Scientist: The starting design is a 92-residue minibinder against an antioxidant AhpC/TSA family protein from the Bacteroidota/Chlorobiota group.

Target: MSPSDPKHPPTKGDTAPDFTLFSDEQQPWQLSEHRDRPVVLLFFPGAFTSVCTTELNSVNTDYDSFDGAHVAAISTDSPFVLSEFRSVHGFDFPLLSDHDAEVSALYGTKYAQDFTSMDLDRIAKRSAFVIDREGGIQYAEVLDNAGRQPDFEAVEETLTQLGM

Starting binder: SELEELRRRVRRDVIEMRQGLSRMIAAEKLSEGGGISEEFREAFRRAMRLASPLWDALLSGEPMTAEELERMYEEAKDAFLEARAAFEARNR

The two are predicted to dock like this:
Amino acid sequence: MSPSDPKHPPTKGDTAPDFTLFSDEQQPWQLSEHRDRPVVLLFFPGAFTSVCTTELNSVNTDYDSFDGAHVAAISTDSPFVLSEFRSVHGFDFPLLSDHDAEVSALYGTKYAQDFTSMDLDRIAKRSAFVIDREGGIQYAEVLDNAGRQPDFEAVEETLTQLGM
Amino acid sequence: SELEELRRRVRRDVIEMRQGLSRMIAAEKLSEGGGISEEFREAFRRAMRLASPLWDALLSGEPMTAEELERMYEEAKDAFLEARAAFEARNR
Repeated sequence: MSPSDPKHPPTKGDTAPDFTLFSDEQQPWQLSEHRDRPVVLLFFPGAFTSVCTTELNSVNTDYDSFDGAHVAAISTDSPFVLSEFRSVHGFDFPLLSDHDAEVSALYGTKYAQDFTSMDLDRIAKRSAFVIDREGGIQYAEVLDNAGRQPDFEAVEETLTQLGM
Repeated sequence: SELEELRRRVRRDVIEMRQGLSRMIAAEKLSEGGGISEEFREAFRRAMRLASPLWDALLSGEPMTAEELERMYEEAKDAFLEARAAFEARNR
């Protein structure tokens, strides 16, 4: 498959690109192996930031809406950094290491090099995707502004509509 | 402007600090013996907690005074140096 076209990121109605990443527990995690429930993918710029911490804590504490889904949060931090981040905050979902930003690029969440300048384009934009049991994207939100969070009410509505 | 130059310098330095912390924690986890010293772990966590919000604010373009930026940067730098010292001490 050719590298993703930066003008045409995956969106609602598309098949979610499959991938395998190592988690904070250093275990492989493959999207296509998680078809027994809807999947919520949360891309974020970096561990230990206040916005990312608040975002992921909100997801962790809203059990009713997300208990019926596989949740995975993705950044370009190493598995070792993610392990410490998860341990400090007690997130009950895996954190996935996209260290070379290939999955972020595939999903259209990678910052462009000119935005971060000087080889700092290996950062994921804050994003939320909901993927149904057939591998179809039912919700896609990619934020250019790192200070904003995804619309979690819209994510919850999407999960509810999928029979959560 | 002087503020824009300061922001560029701090951004570069904070990115380097986060990358250095990432290399240090990886080296600890992959070392023979396989453990992280508690002293380093606590210093690592503190350094990440101080450097990462600064990096996030700079990435988001949040307005900051030079005074605020310098204060946050010096705190992050001090914590980074402490983490590095703890990392290096384990090799003695």

How does it sit?

Colleague: Every structure and binding outcome here is computed, not measured. On the binder's first helix, Arg18 forms a salt bridge with target Asp77, while Ile25, Ala26, Lys29 and Leu30 gather around target Phe80. On the second, Arg41 and Arg45 pair with target Glu84, and Phe44, Met48 and Ser52 meet target Phe48. Further along, Trp55 and Leu59 cover target Pro45, and Asp56 pairs with target Arg126.

Scientist: What does mutating the binder with Arg41Leu+Met48Arg do?

Colleague: It ranks far worse, with no reliable placement on the target. Leucine cannot keep the salt bridge to target Glu84, and arginine brings charge beside target Phe48. Either could be responsible.

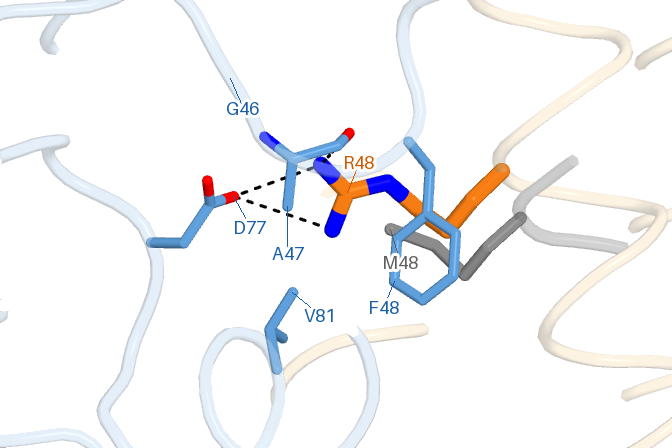
Met48Arg near target Phe48 and Val81, with the old side chain gray, the new one orange and target residues blue. Each close-up shows one of several predicted models, with close polar atoms joined by dashes; the text follows the consensus of the predictions, so the two can differ.

Scientist: And Ser22Leu+Met48Ile+Ser52Gln?

Colleague: This is expected to hurt badly, and the pose is uncertain. Ser52 originally hydrogen-bonds to the backbone of target Ala47, where glutamine may be too long, but the step doesn't isolate it.

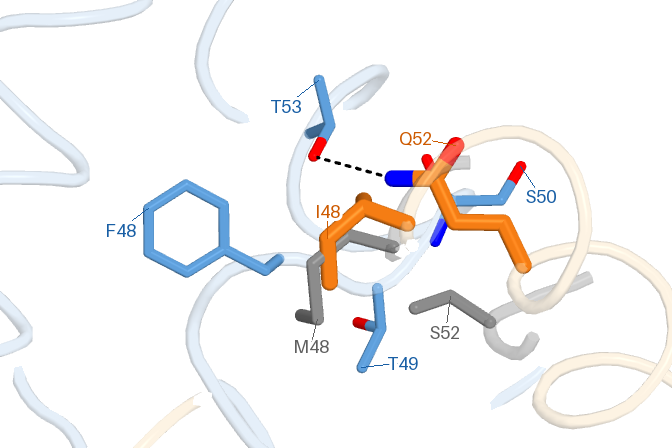
Ser52Gln and Met48Ile near target Phe48 and Thr49, with the old binder overlaid on the new pose.

Scientist: What about Arg45Leu+Arg49Leu?

Colleague: It is predicted to bind better and becomes the baseline, the design that further mutations build on. Leu45 gives up a salt bridge to target Glu84 but rests against target Phe48 and Val88. Leu49 also meets that phenylalanine, which Arg49 only grazed. Leucines plausibly suit this hydrophobic patch better than charged side chains.

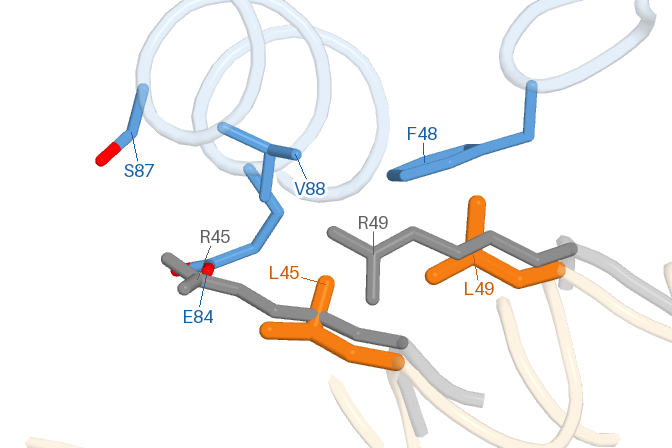
Arg45Leu+Arg49Leu beside target Phe48, Glu84 and Val88.

Scientist: How does Arg11Tyr+Ser60Val fare?

Colleague: It ranks about the same, so the baseline stays. Tyr11 brushes target Met118, and Val60 meets target Ala146 more fully than serine did. Losses elsewhere, including Trp55 against target Pro45, may offset that.

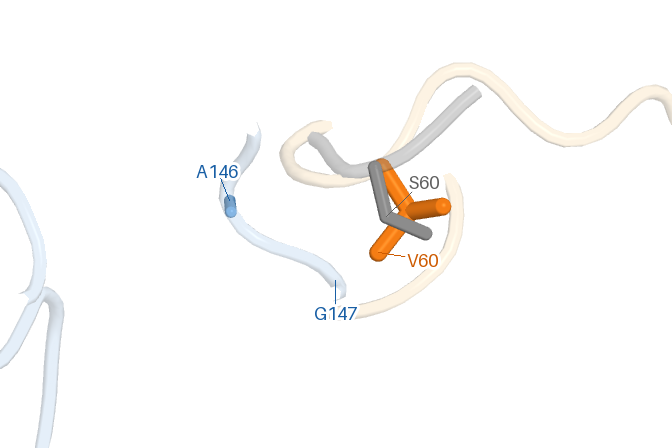
Ser60Val beside target Ala146 and Gly147.

Scientist: What happens with Leu45Gly+Asp56Thr?

Colleague: The pair is predicted to destabilize the complex greatly. Glycine loses leucine's contacts with target Phe48 and Val88. Thr56 touches target Pro45 but lacks the salt bridge to target Arg126. The binder shifts, and Arg18 loses its hydrogen bond to target Ala47.

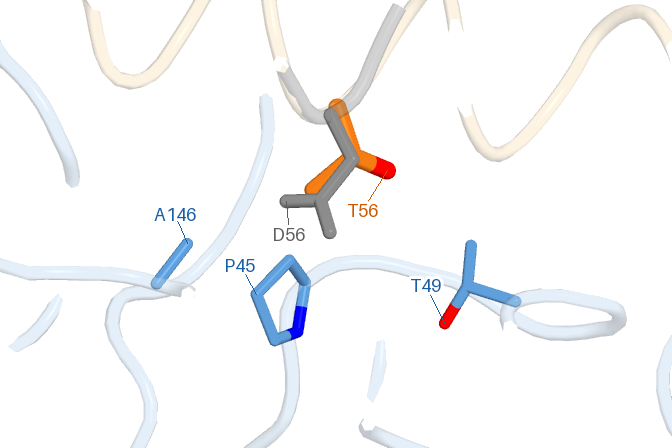
Asp56Thr near target Pro45 and Thr49, with the old binder overlaid on the new pose.

Scientist: And Phe44Trp+Trp55His+Leu59Phe?

Colleague: That ranks far below the baseline. Trp44 adds contact with target Phe48 and Val81, and Phe59 moves from target Pro45 and Ala146 toward Tyr111 and Phe115. His55 keeps only target Thr49, so a smaller, polar ring may cover tryptophan's patch poorly.

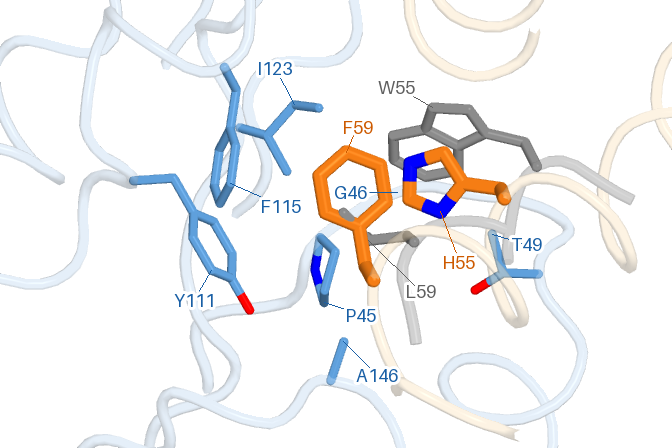
Leu59Phe and Trp55His among target Pro45, Thr49, Phe115 and Ile123.

Scientist: What comes of Arg18His+Ile36Lys+Leu45Tyr?

Colleague: Predicted binding is much worse. His18 has just a hydrogen bond to target Asp77 in place of the salt bridge. Tyr45 hydrogen-bonds to target Glu84 but leaves target Phe48, and Lys36, in a loop, makes no lasting contact. The new hydrogen bonds apparently don't repay the losses.

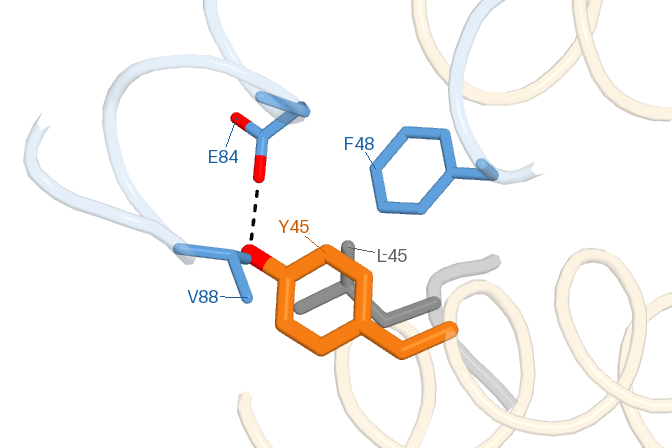
Leu45Tyr near target Phe48, Glu84 and Val88.

Scientist: How about Arg11Tyr+Ile25His+Arg41Asp?

Colleague: It ranks far worse, without a trustworthy pose. Asp41 might repel target Glu84, arginine's former partner, and histidine may replace isoleucine poorly against target Phe80.

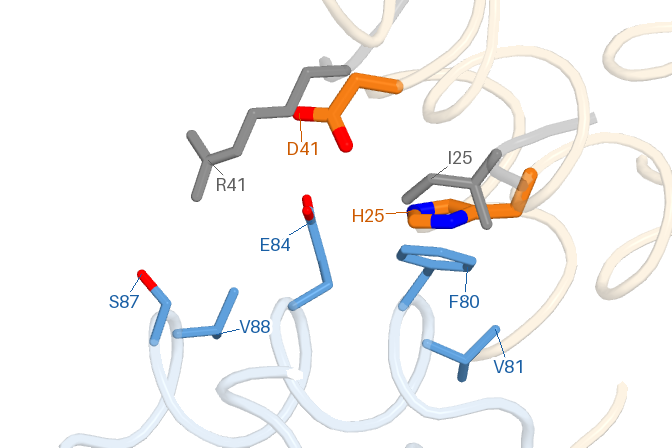
Ile25His and Arg41Asp near target Phe80 and Glu84.

Scientist: And Leu45Arg+Met48Tyr+Ala57Arg?

Colleague: This step is expected to hurt considerably. Arg45 regains target Glu84 at the expense of target Phe48, while Arg57 stays out of contact. Tyr48 keeps methionine's partners, but its bulk may disturb the fit, since Trp55 loses target Pro45 and Gly46.

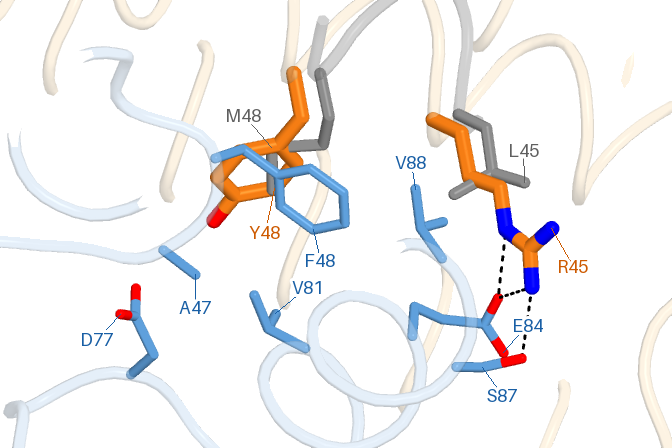
Leu45Arg and Met48Tyr around target Phe48, Val81 and Glu84.

Scientist: What does Phe44Ile+Ser52Arg+Asp56Ala do?

Colleague: It is predicted to bind far worse, and no dependable arrangement emerges. Alanine cannot pair with target Arg126, and arginine may crowd serine's place against target Phe48 and Thr49. The effect of Ile44 can't be separated out.

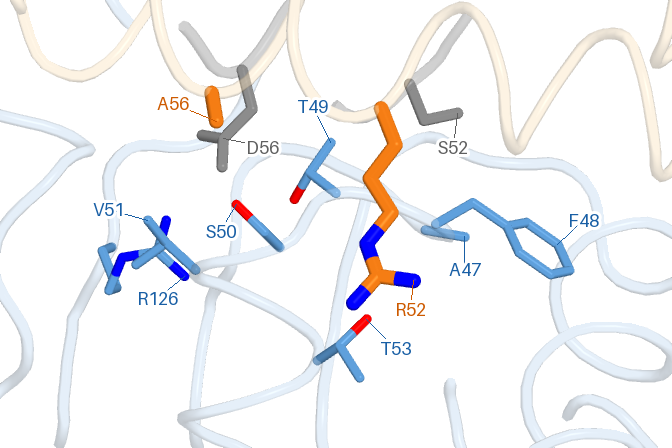
Ser52Arg and Asp56Ala near target Phe48, Thr49 and Arg126.

Scientist: And Arg11Met+Ser60Lys?

Colleague: The ranking hardly moves, and neither is kept. Binder position 11 has no persistent contact before or after. Lys60 lies against target Ala146 and Gly147, which serine only skimmed, without evident benefit.

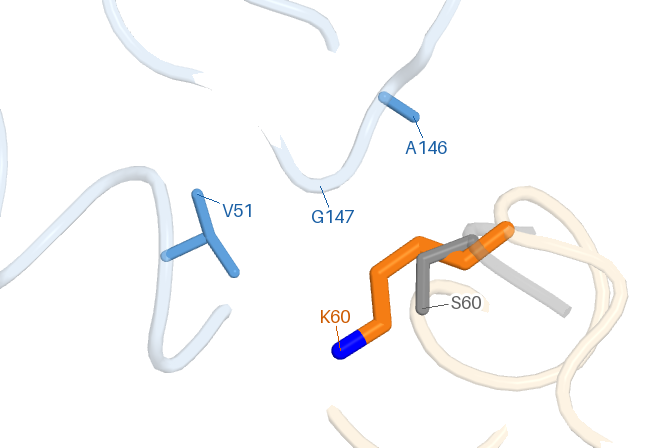
Ser60Lys beside target Ala146 and Gly147.

Scientist: What about Ile25Val+Pro53Arg?

Colleague: It is expected to make little difference, so the baseline stands. The shorter valine loses target Glu84 but retains target Phe80, perhaps the contact that matters more. Pro53 scarcely reached the target, and arginine finds no regular partner.

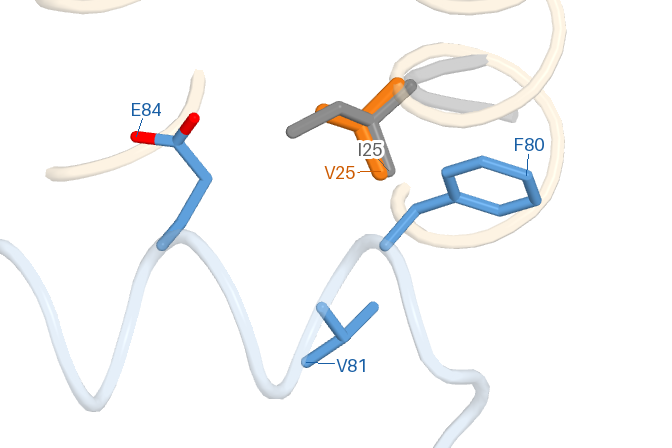
Ile25Val near target Phe80 and Glu84.

Scientist: How does Arg41Lys+Leu59Gln compare?

Colleague: It is predicted to destabilize the complex substantially. Lysine keeps the charge yet loses the salt bridge to target Glu84, suggesting that arginine's reach matters. Polar Gln59 retains target Ile123 but loses target Pro45 and Ala146. Either mutation could explain the drop.

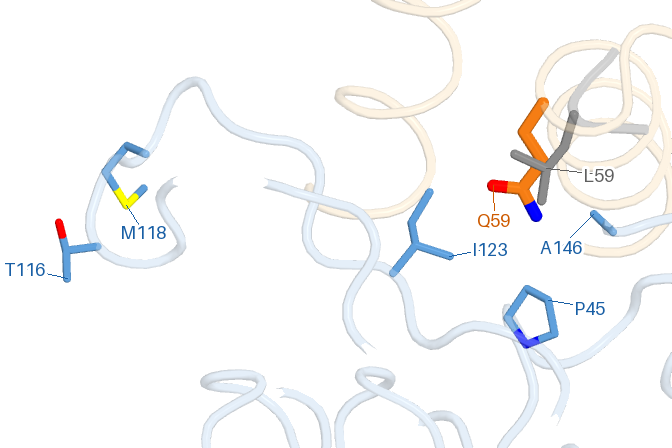
Leu59Gln among target Pro45, Ile123 and Ala146.

Scientist: And Lys29Arg+Leu49Arg?

Colleague: It ranks level with the baseline and isn't adopted. Arg29 preserves lysine's contact with target Phe80 and its salt bridge to target Glu84, while Arg49 only brushes target Phe48. Tolerating this reversal hints that Leu45 supplied more of the earlier gain, though Arg29 could be compensating.

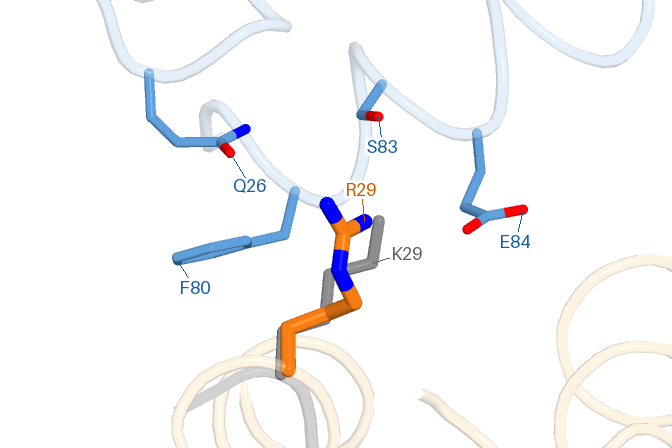
Lys29Arg near target Phe80, Ser83 and Glu84.

Scientist: What happens with Ala26Gly+Lys29Tyr+Ser60Ile?

Colleague: The combination is predicted to stabilize the complex and becomes the baseline. Tyr29 gives up lysine's salt bridge but lies against target Phe80, Ser83 and Glu84, hydrogen-bonding to the serine and glutamate. Gly26 mostly withdraws from target Phe80, and Ile60 settles against target Ala146 and Gly147. Tyrosine's ring and hydroxyl plausibly suit its partly aromatic, partly polar site, but no mutation earns the credit alone.

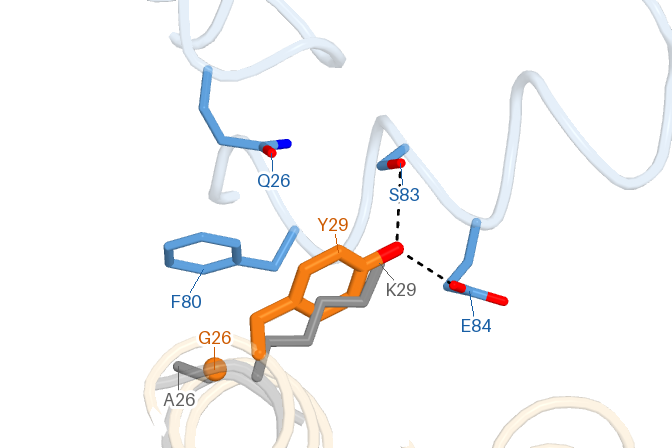
Lys29Tyr and Ala26Gly beside target Phe80, Ser83 and Glu84.

Scientist: And Ser22Glu+Pro53Ser+Trp55Phe?

Colleague: Predicted binding is about unchanged, so the baseline holds. Glu22 hydrogen-bonds to target Ser78, as serine did, and also to target His99. Phe55 keeps target Thr49 and Ile123 but loses target Pro45, and Ser53 sits clear. Gains and losses may cancel.

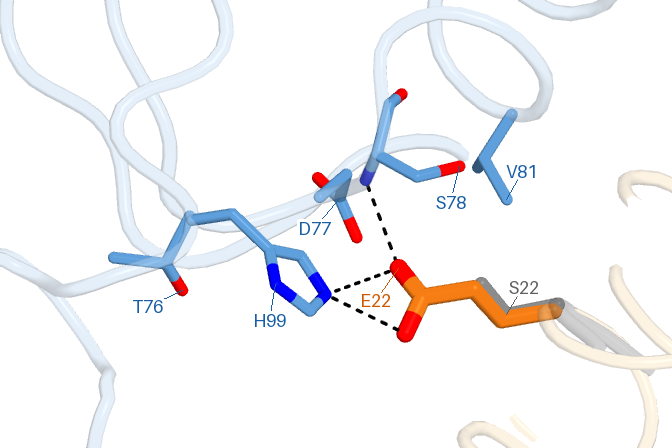
Ser22Glu near target Ser78, Val81 and His99.

Scientist: Which design is best overall?

Colleague: The one carrying Ala26Gly+Lys29Tyr+Arg45Leu+Arg49Leu+Ser60Ile. It ranks far better than the start, and its interface is predicted with confidence.

Final binder: SELEELRRRVRRDVIEMRQGLSRMIGAEYLSEGGGISEEFREAFLRAMLLASPLWDALLIGEPMTAEELERMYEEAKDAFLEARAAFEARNR

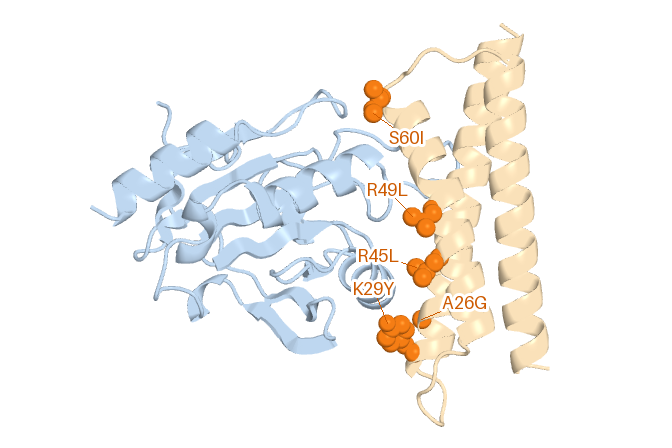
The final complex, with the target pale blue, the binder pale orange and side chains that differ from the start as orange spheres.

Scientist: So what does this target want from a binder?

Colleague: The predictions favor hydrophobic coverage flanked by salt bridges, though the grouped mutations make each position's role an inference. Binder Leu45, Met48 and Leu49 cover target Phe48, with position 49 apparently the most forgiving. Target Phe80 suits an aliphatic residue at binder position 25, and Tyr29 adds hydrogen bonds beside it. Around target Pro45 and Ile123, the favored binder has a hydrophobic aromatic at 55 and leucine at 59.

They also favor keeping binder Arg18, Arg41 and Asp56 opposite target Asp77, Glu84 and Arg126, respectively, and a small serine at binder position 52. Binder positions 11, 53 and 60 tolerate variety. Avoid breaking those salt bridges, enlarging binder residue 52, or putting polar or charged side chains at binder positions 45, 48, 55 and 59.